Scientist: The target is acylphosphatase: MSEKSRIRIFVSGSVQGVFFRSQTKNKAEELGLFGWVRNLTDGRVEILAEGEREKLEKLVDWARKGPDSARVDGLQIDWQEFKGEFEDFEIKYGG

The starting nanobody, numbered sequentially along its chain, is: QVQLVESGGGLVQPGGSLRLSCAASGFTLSNVDISWVRQAPGEGFEWVSSIFASGRTTDGDSAKGRFTTSRDDAKNTLYLQMSNLQPEDTGVYYCATGHIVSPSRGKTSWGQGTQVTVSS

Co-folded model of the target and the binder:
């Protein structure tokens, strides 16, 4: 098992209006990760997740492709120290 | 100044091997996730592989079983060891920070690339 960590991901591409947030929530729950996902006004999707490092890396692997209807151009990644801030994974609206 | 410089490409015969290098300056490679991508003549970009800051690697379908991504932290250099090369591996290979899939759709920073040509 890997150590606990925290990741912030910005997903670029044709990624809004394609079930990205709901599928991210489903994938995060499958992996046992906590945090949130939201749409940004610039067209990106932002994910903030905490949990085991290995599972967070698997979330990155999934997000690289995303939903079938999405086109992901790339991910910007910021690895951070685990805080234990969350107890579920939610879809977040607005800032 | 942040810079990535790819090198090590060349002309090889089918079945041959090459080791590509990506030298980083202005930042520490082991603090970031970084990817290899490639572009064949007249094609879009294809993700080849990534290495997480943790050191864990993940490979695209074209790389599985043939290419190995590694990092030398003392030299601040990323490597792509390619074996059993085939003509369809021909293209320009780039390294880039993050997890790049299709850079023509978003902003990304990468160098000039290094040409790999596989031809008999």
């Amino acid at each position: 098992m890997s150590e606990k960590s925290r990741i912030r991901i910005f997903v670029s591409g044709s990624v809004q209006g394609v079930f990205f947030r709901s599928q991210t929530k489903n994938k995060a729950e499958e992996l046992g990760l906590f945090g949130w996902v939201r749409n940004l006004t610039d067209g990106r999707v932002e994910i903030l997740a905490e949990g085991e490092r290995e599972k967070l890396e698997k979330l990155v692997d999934w997000a690289r492709k995303g939903p079938d209807s999405a086109r992901v151009d790339g991910l910007q990644i910021d690895w951070q120290e685990f805080k234990g801030e969350f107890e579920d994974f939610e879809i977040k609206y607005g800032g | 100044q942040v810079q990535l410089v790819e090198s090590g490409g060349g002309l090889v015969q089918p079945g041959g091997s090459l080791r590509l290098s990506c030298a980083a300056s202005g930042f520490t490679l082991s603090n970031v996730d970084i990817s290899w991508v490639r572009q064949a003549p007249g094609e879009g970009f294809e993700w080849v592989s990534s290495i997480f800051a943790s050191g864990r690697t993940t490979d695209g379908d074209s790389a599985k079983g043939r290419f190995t991504t590694s990092r030398d932290d003392a030299k601040n250099t990323l490597y792509l060891q390619m074996s059993n090369l085939q003509p369809e591996d021909t293209g320009v290979y780039y390294c880039a920070t993050g997890h790049i899939v299709s850079p023509s759709r978003g902003k990304t920073s990468w160098g000039q690339g290094t040409q790999v040509t596989v031809s008999s």

Where does it sit?

Colleague: Across a target helix bearing E57, V60, D61 and R64, and the adjacent strand running from D73 to W79. The nanobody's CDR2 faces the helix, while its CDR3 pairs backbones with the strand. All structures and binding changes here are computed, not measured. Each mutant is compared with the parent, the best design so far.

Scientist: Take F52L, S54G, R56I and K107P. In CDR2, F52 rests on target E57, V60 and W79, S54 hydrogen-bonds to E57, and R56 forms salt bridges with E57 and D61. In CDR3, K107 grazes target Q76. Does affinity improve?

Colleague: No, predicted affinity drops sharply, and the mutant has no reliable placement. Losing a ring, a hydroxyl and a positive charge around target E57 is probably too much.

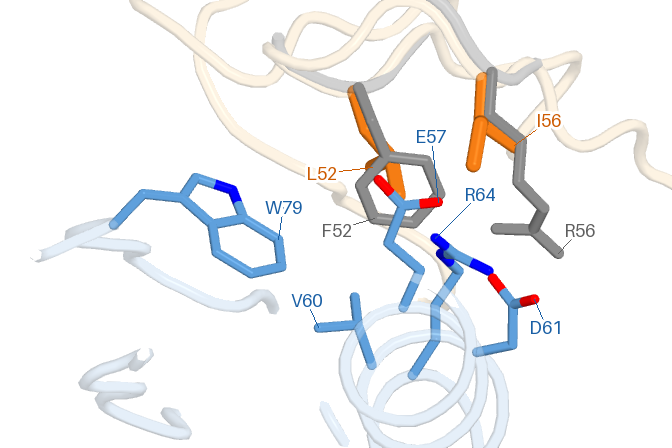
F52L and R56I overlaid on the parent's pose near target E57, V60, D61 and W79, with old side chains gray, new ones orange and target residues blue. Here and below, any dashes link polar atoms that lie close in one sampled model; the text goes by what most predictions agree on, which may be fewer bonds.

Scientist: How do F52M and R105E affect the bound state? F52 covers target V60 and W79, while R105 in CDR3 has no lasting partner.

Colleague: It is predicted to be destabilised, with an uncertain pose. Flexible methionine may replace a flat ring poorly, though the charge reversal could also matter.

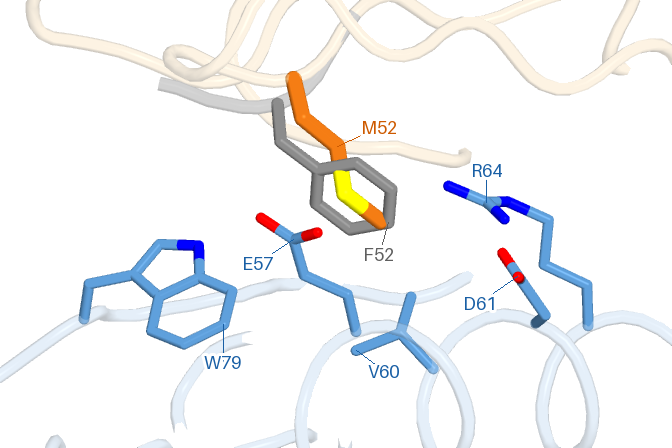
F52M beside target E57, V60 and W79.

Scientist: Which way do D33Y, S50Y, A53D and V101H push binding? D33 in CDR1 hydrogen-bonds to target W79. S50 and A53 in CDR2 brush target R64 and R53, respectively. V101 in CDR3 touches target R64 and pairs backbones with D73.

Colleague: Steeply downward in the prediction, with no convincing pose. All four side chains grow, so crowding is plausible.

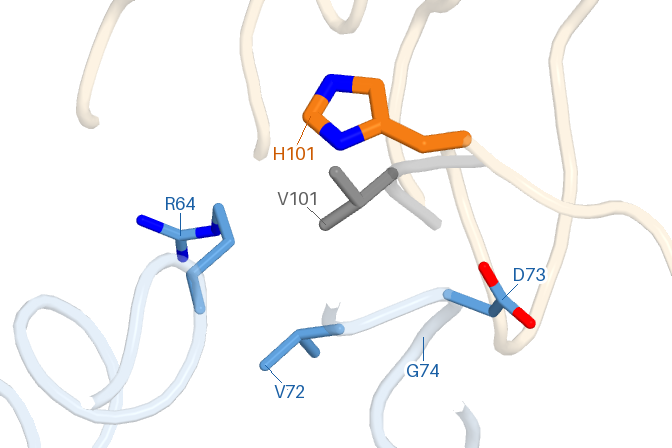
V101H overlaid on the parent's pose near target R64 and D73.

Scientist: What about H99F, V101I, S102I and T108G in CDR3? H99 lies against target V60, L75 and I77, hydrogen-bonds to R64 and pairs backbones with L75. V101 and S102 bond to target D73's backbone, and T108 has no steady contact.

Colleague: Predicted binding deteriorates, and the placement is doubtful. Phenylalanine cannot accept histidine's hydrogen bond from target R64, which may contribute.

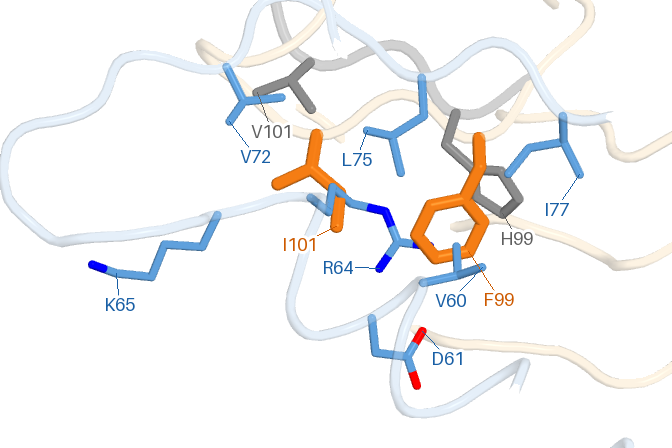
H99F and V101I overlaid on the parent's pose near target V60, R64, L75 and I77.

Scientist: What's the outcome of F52T with R56Y? F52 sits on target V60 and W79, and R56 pairs with E57 and D61.

Colleague: A predicted reduction, without a dependable pose. Threonine covers less surface and tyrosine cannot form salt bridges, so either could be responsible.

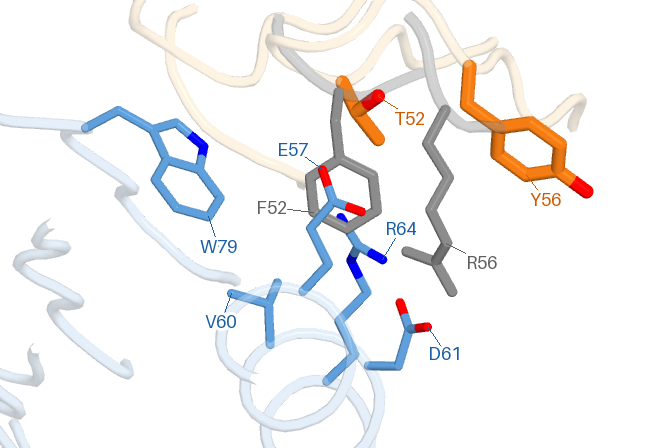
F52T and R56Y near target E57, V60, D61 and W79.

Scientist: How would you describe the impact of T58V and G98S? T58 in CDR2 skims target D61 and R64, and G98 in CDR3 skims L75.

Colleague: Most likely very negative, as the prediction finds no clear pose. Such faint contacts don't explain so large a loss.

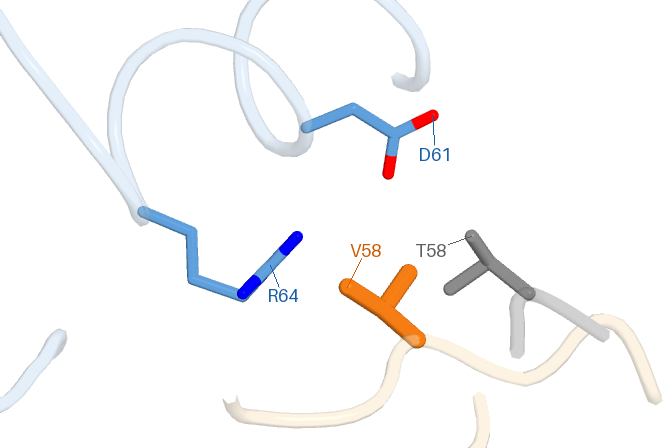
T58V beside target D61 and R64.

Scientist: Do F52N and I100F improve affinity? F52 meets target E57, V60 and W79, while I100 in CDR3 only just reaches D73 and G74.

Colleague: No, predicted affinity falls heavily, and the pose is unresolved. Small, polar asparagine seems ill suited to covering V60 and W79, though the new ring at 100 may share the blame.

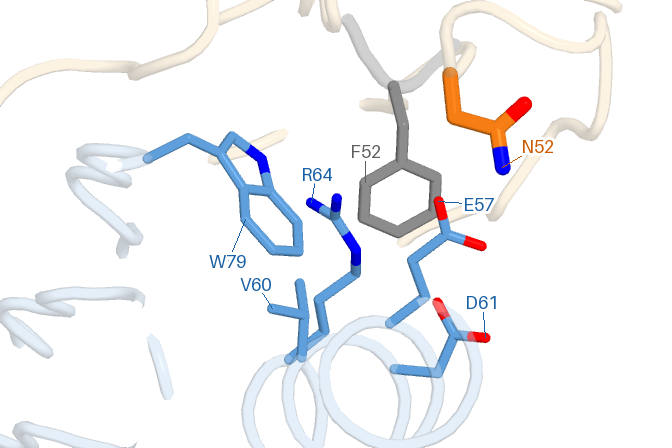
F52N near target E57, V60 and W79.

Scientist: How would you characterise the bound state with A53S and S102T? A53 brushes target R53, and S102 lies against D73, backbone bonded to backbone.

Colleague: It is predicted to be stabilised, so this mutant becomes the parent. Binder S53 now hydrogen-bonds to target R53, while T102 keeps serine's contacts. The added hydroxyl is the likelier cause, though neither swap appears alone.

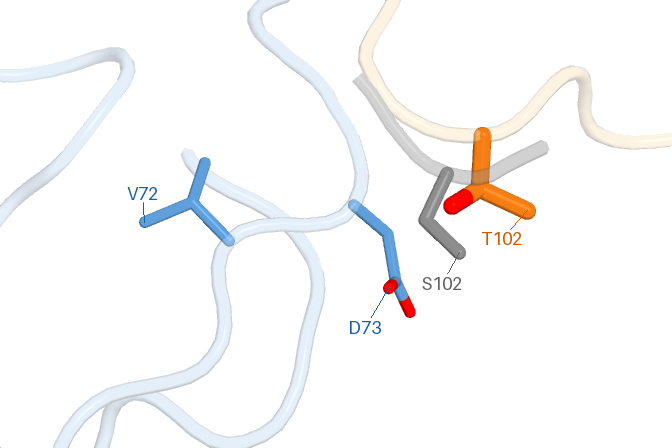
S102T beside target V72 and D73.

Scientist: In which direction do T58R and I100M push binding? T58 has only glancing contact with target D61 and R64, as does I100 with D73 and G74.

Colleague: Upward in the prediction, and both carry forward. R58 lies along target D61 and R64, forming a salt bridge with D61 despite R64's like charge. M100 leans on R64 and bonds to G74's backbone. Meanwhile binder R56 trades target D61 for E54, approaching the positive R53, and binder V101 loses its grip on D73. The longer side chains probably bring more contact than is lost.

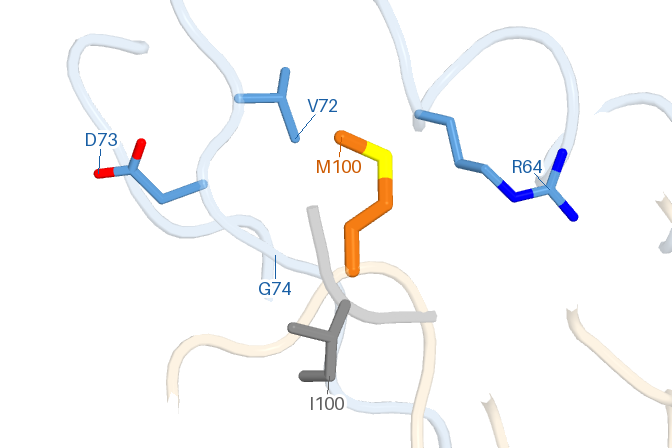
I100M near target R64, V72, D73 and G74.

Scientist: Does binding move with F52K and S53D? In this parent, F52 touches target E57 and V60, and S53 hydrogen-bonds to target R53.

Colleague: Predicted binding deteriorates badly, with no trustworthy pose. The charges look complementary, but lysine beside V60 and aspartate near the acidic helix may cost more than they earn.

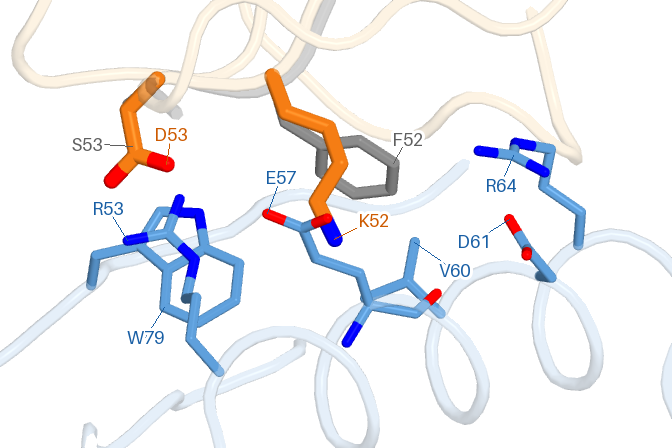
F52K and S53D overlaid on the parent's pose near target R53, E57 and V60.

Scientist: What comes of R56H with H99F? R56 bridges to target E54 and E57, and H99 hydrogen-bonds to R64 amid V60, L75 and I77.

Colleague: A large predicted reduction, and no settled placement. Histidine is shorter than arginine and mostly neutral, and phenylalanine is nonpolar, so both polar anchors probably go.

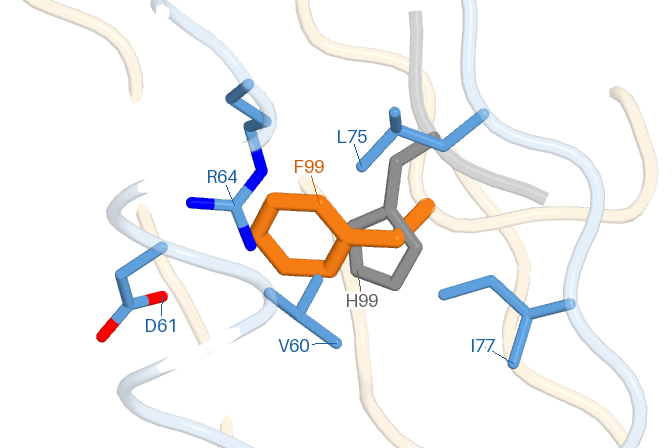
H99F overlaid on the parent's pose near target V60, R64, L75 and I77.

Scientist: What impact do F52Y, S53I, R56G and R58G have? Those residues meet target V60, R53, E57 and D61, respectively.

Colleague: Strongly negative, most likely, with no credible modelled pose. The glycines remove CDR2's salt bridges and isoleucine removes a hydroxyl, so this says little about tyrosine itself.

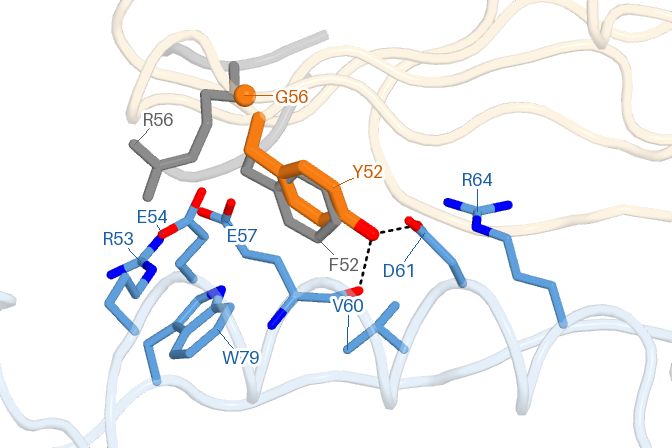
F52Y and R56G near target E54, E57, V60 and W79.

Scientist: Is affinity better with R56N and H99K? R56 pairs with target E54 and E57, and H99 with R64.

Colleague: No, predicted affinity plunges, and the pose is uncertain. The mutant removes a positive charge near the glutamates and adds one where R64 would presumably repel it.

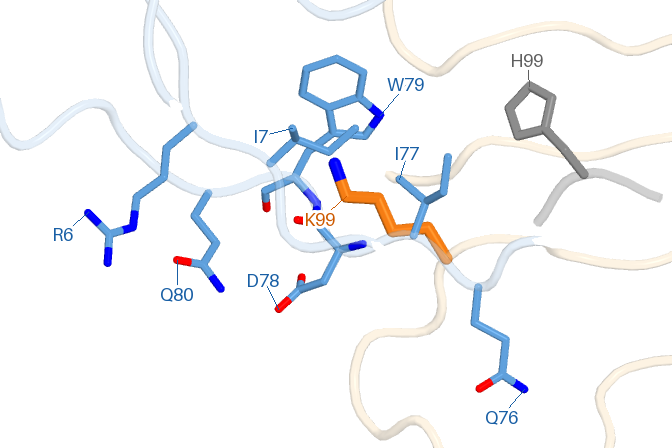
H99K overlaid on the parent's pose, with target Q76, I77, D78 and W79.

Scientist: What happens to the bound state with H99Q, V101P, P103D and G106S in CDR3? H99 hydrogen-bonds to target R64 and L75's backbone, V101 now just skims D73 to L75, and P103 and G106 have no steady partners.

Colleague: It is predicted to be stabilised, making this the parent. Q99 loses the L75 bond but keeps the R64 bond and still touches V60 and I77. D103 settles against target S12 and G74, P101 grazes L75, and S106 stays free. Binder M100 gains contact with target V72 and G74, and binder D33 bridges to target R53 while resting less on W79. Glutamine probably preserves histidine's polar role, and proline may stiffen the loop, but the credit can't be divided.

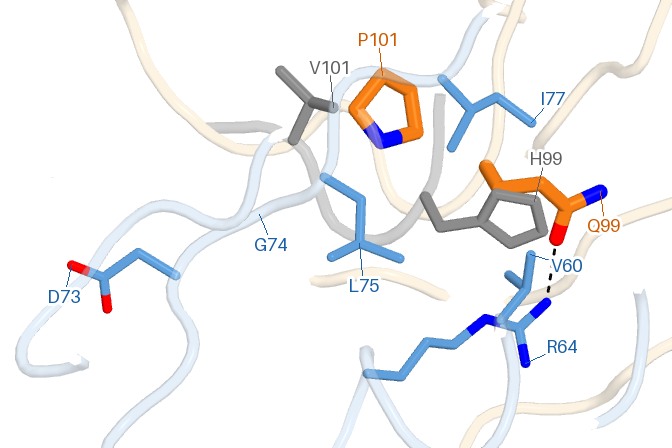
H99Q and V101P near target V60, R64, L75 and I77.

Scientist: Where do F52I, S53G, S54D and D103F push binding? F52 rests on target E57, V60 and W79, the serines bond to target R53 and E57, and D103 touches S12 and G74.

Colleague: Far downward in the prediction, leaving no reliable pose. Both hydroxyls and the ring at 52 vanish, and the new aspartate probably repels target E57.

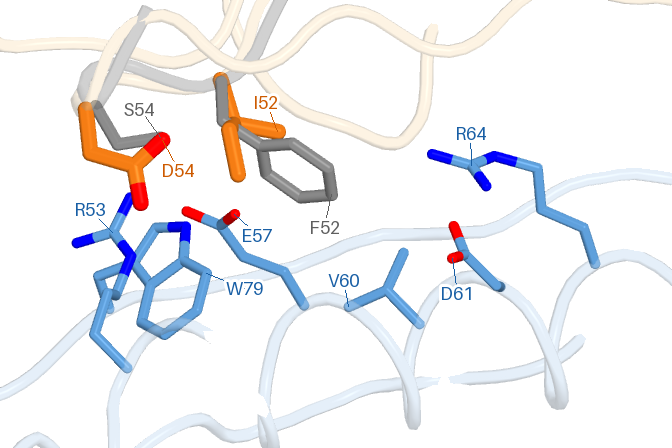
F52I and S54D overlaid on the parent's pose near target E57, V60 and W79.

Scientist: And the direction for F52L, S53A, R56K and D103E? F52 covers target V60 and W79, S53 bonds to target R53, R56 bridges to E57, and D103 meets S12 and G74.

Colleague: Predicted binding deteriorates greatly, with no clear placement. Every charge is preserved, which suggests that shape and hydrogen bonding matter too.

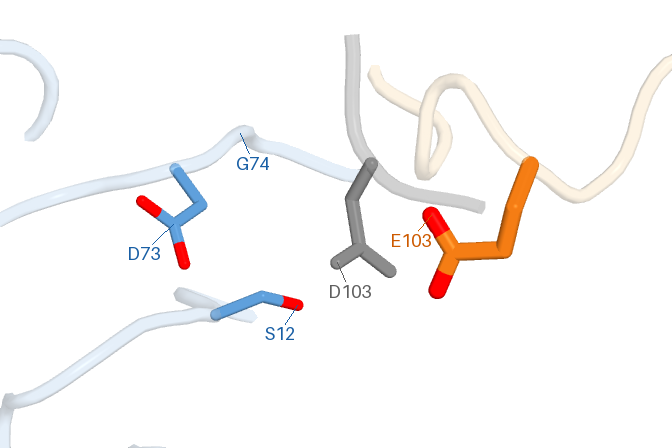
D103E overlaid on the parent's pose near target S12, D73 and G74.

Scientist: Which design is best overall?

Colleague: The one with A53S, T58R, H99Q, I100M, V101P, S102T, P103D and G106S: QVQLVESGGGLVQPGGSLRLSCAASGFTLSNVDISWVRQAPGEGFEWVSSIFSSGRTRDGDSAKGRFTTSRDDAKNTLYLQMSNLQPEDTGVYYCATGQMPTDSRSKTSWGQGTQVTVSS

Its modelled interface is confident, and its predicted binding is far better than the start's.

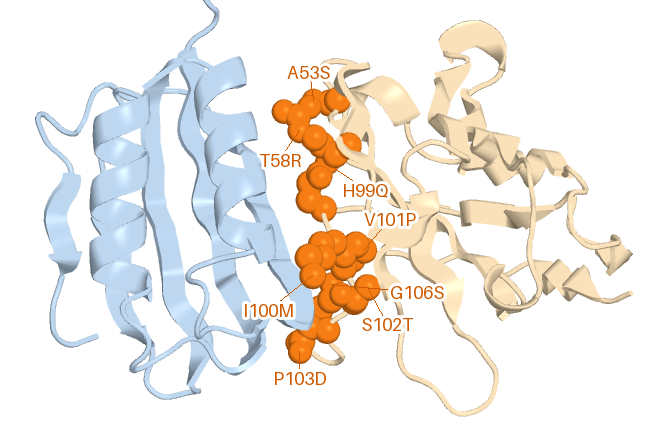
The final complex, with the target pale blue, the binder pale orange and changed side chains as orange spheres.

Scientist: So what does this target want?

Colleague: In CDR2, the predictions favor phenylalanine at 52 over target V60 and W79, serines at 53 and 54 for target R53 and E57, and arginines at 56 and 58 for E57 and D61. Binder D33 bonds to target R53 and W79, and framework W47 rests on target R64.

In CDR3, they favor a neutral hydrogen-bond acceptor such as glutamine at 99 for target R64, and methionine at 100, which finally lies against R64, V72 and G74 and pairs backbones with L75. Binder T102 bonds to target D73's backbone, D103 meets S12, and R105 ends up bridging to D42.

They disfavor replacing F52 or R56, stripping the serine hydroxyls, and putting a nonpolar or positive side chain at 99. Every mutant combines swaps, so these preferences remain inferences.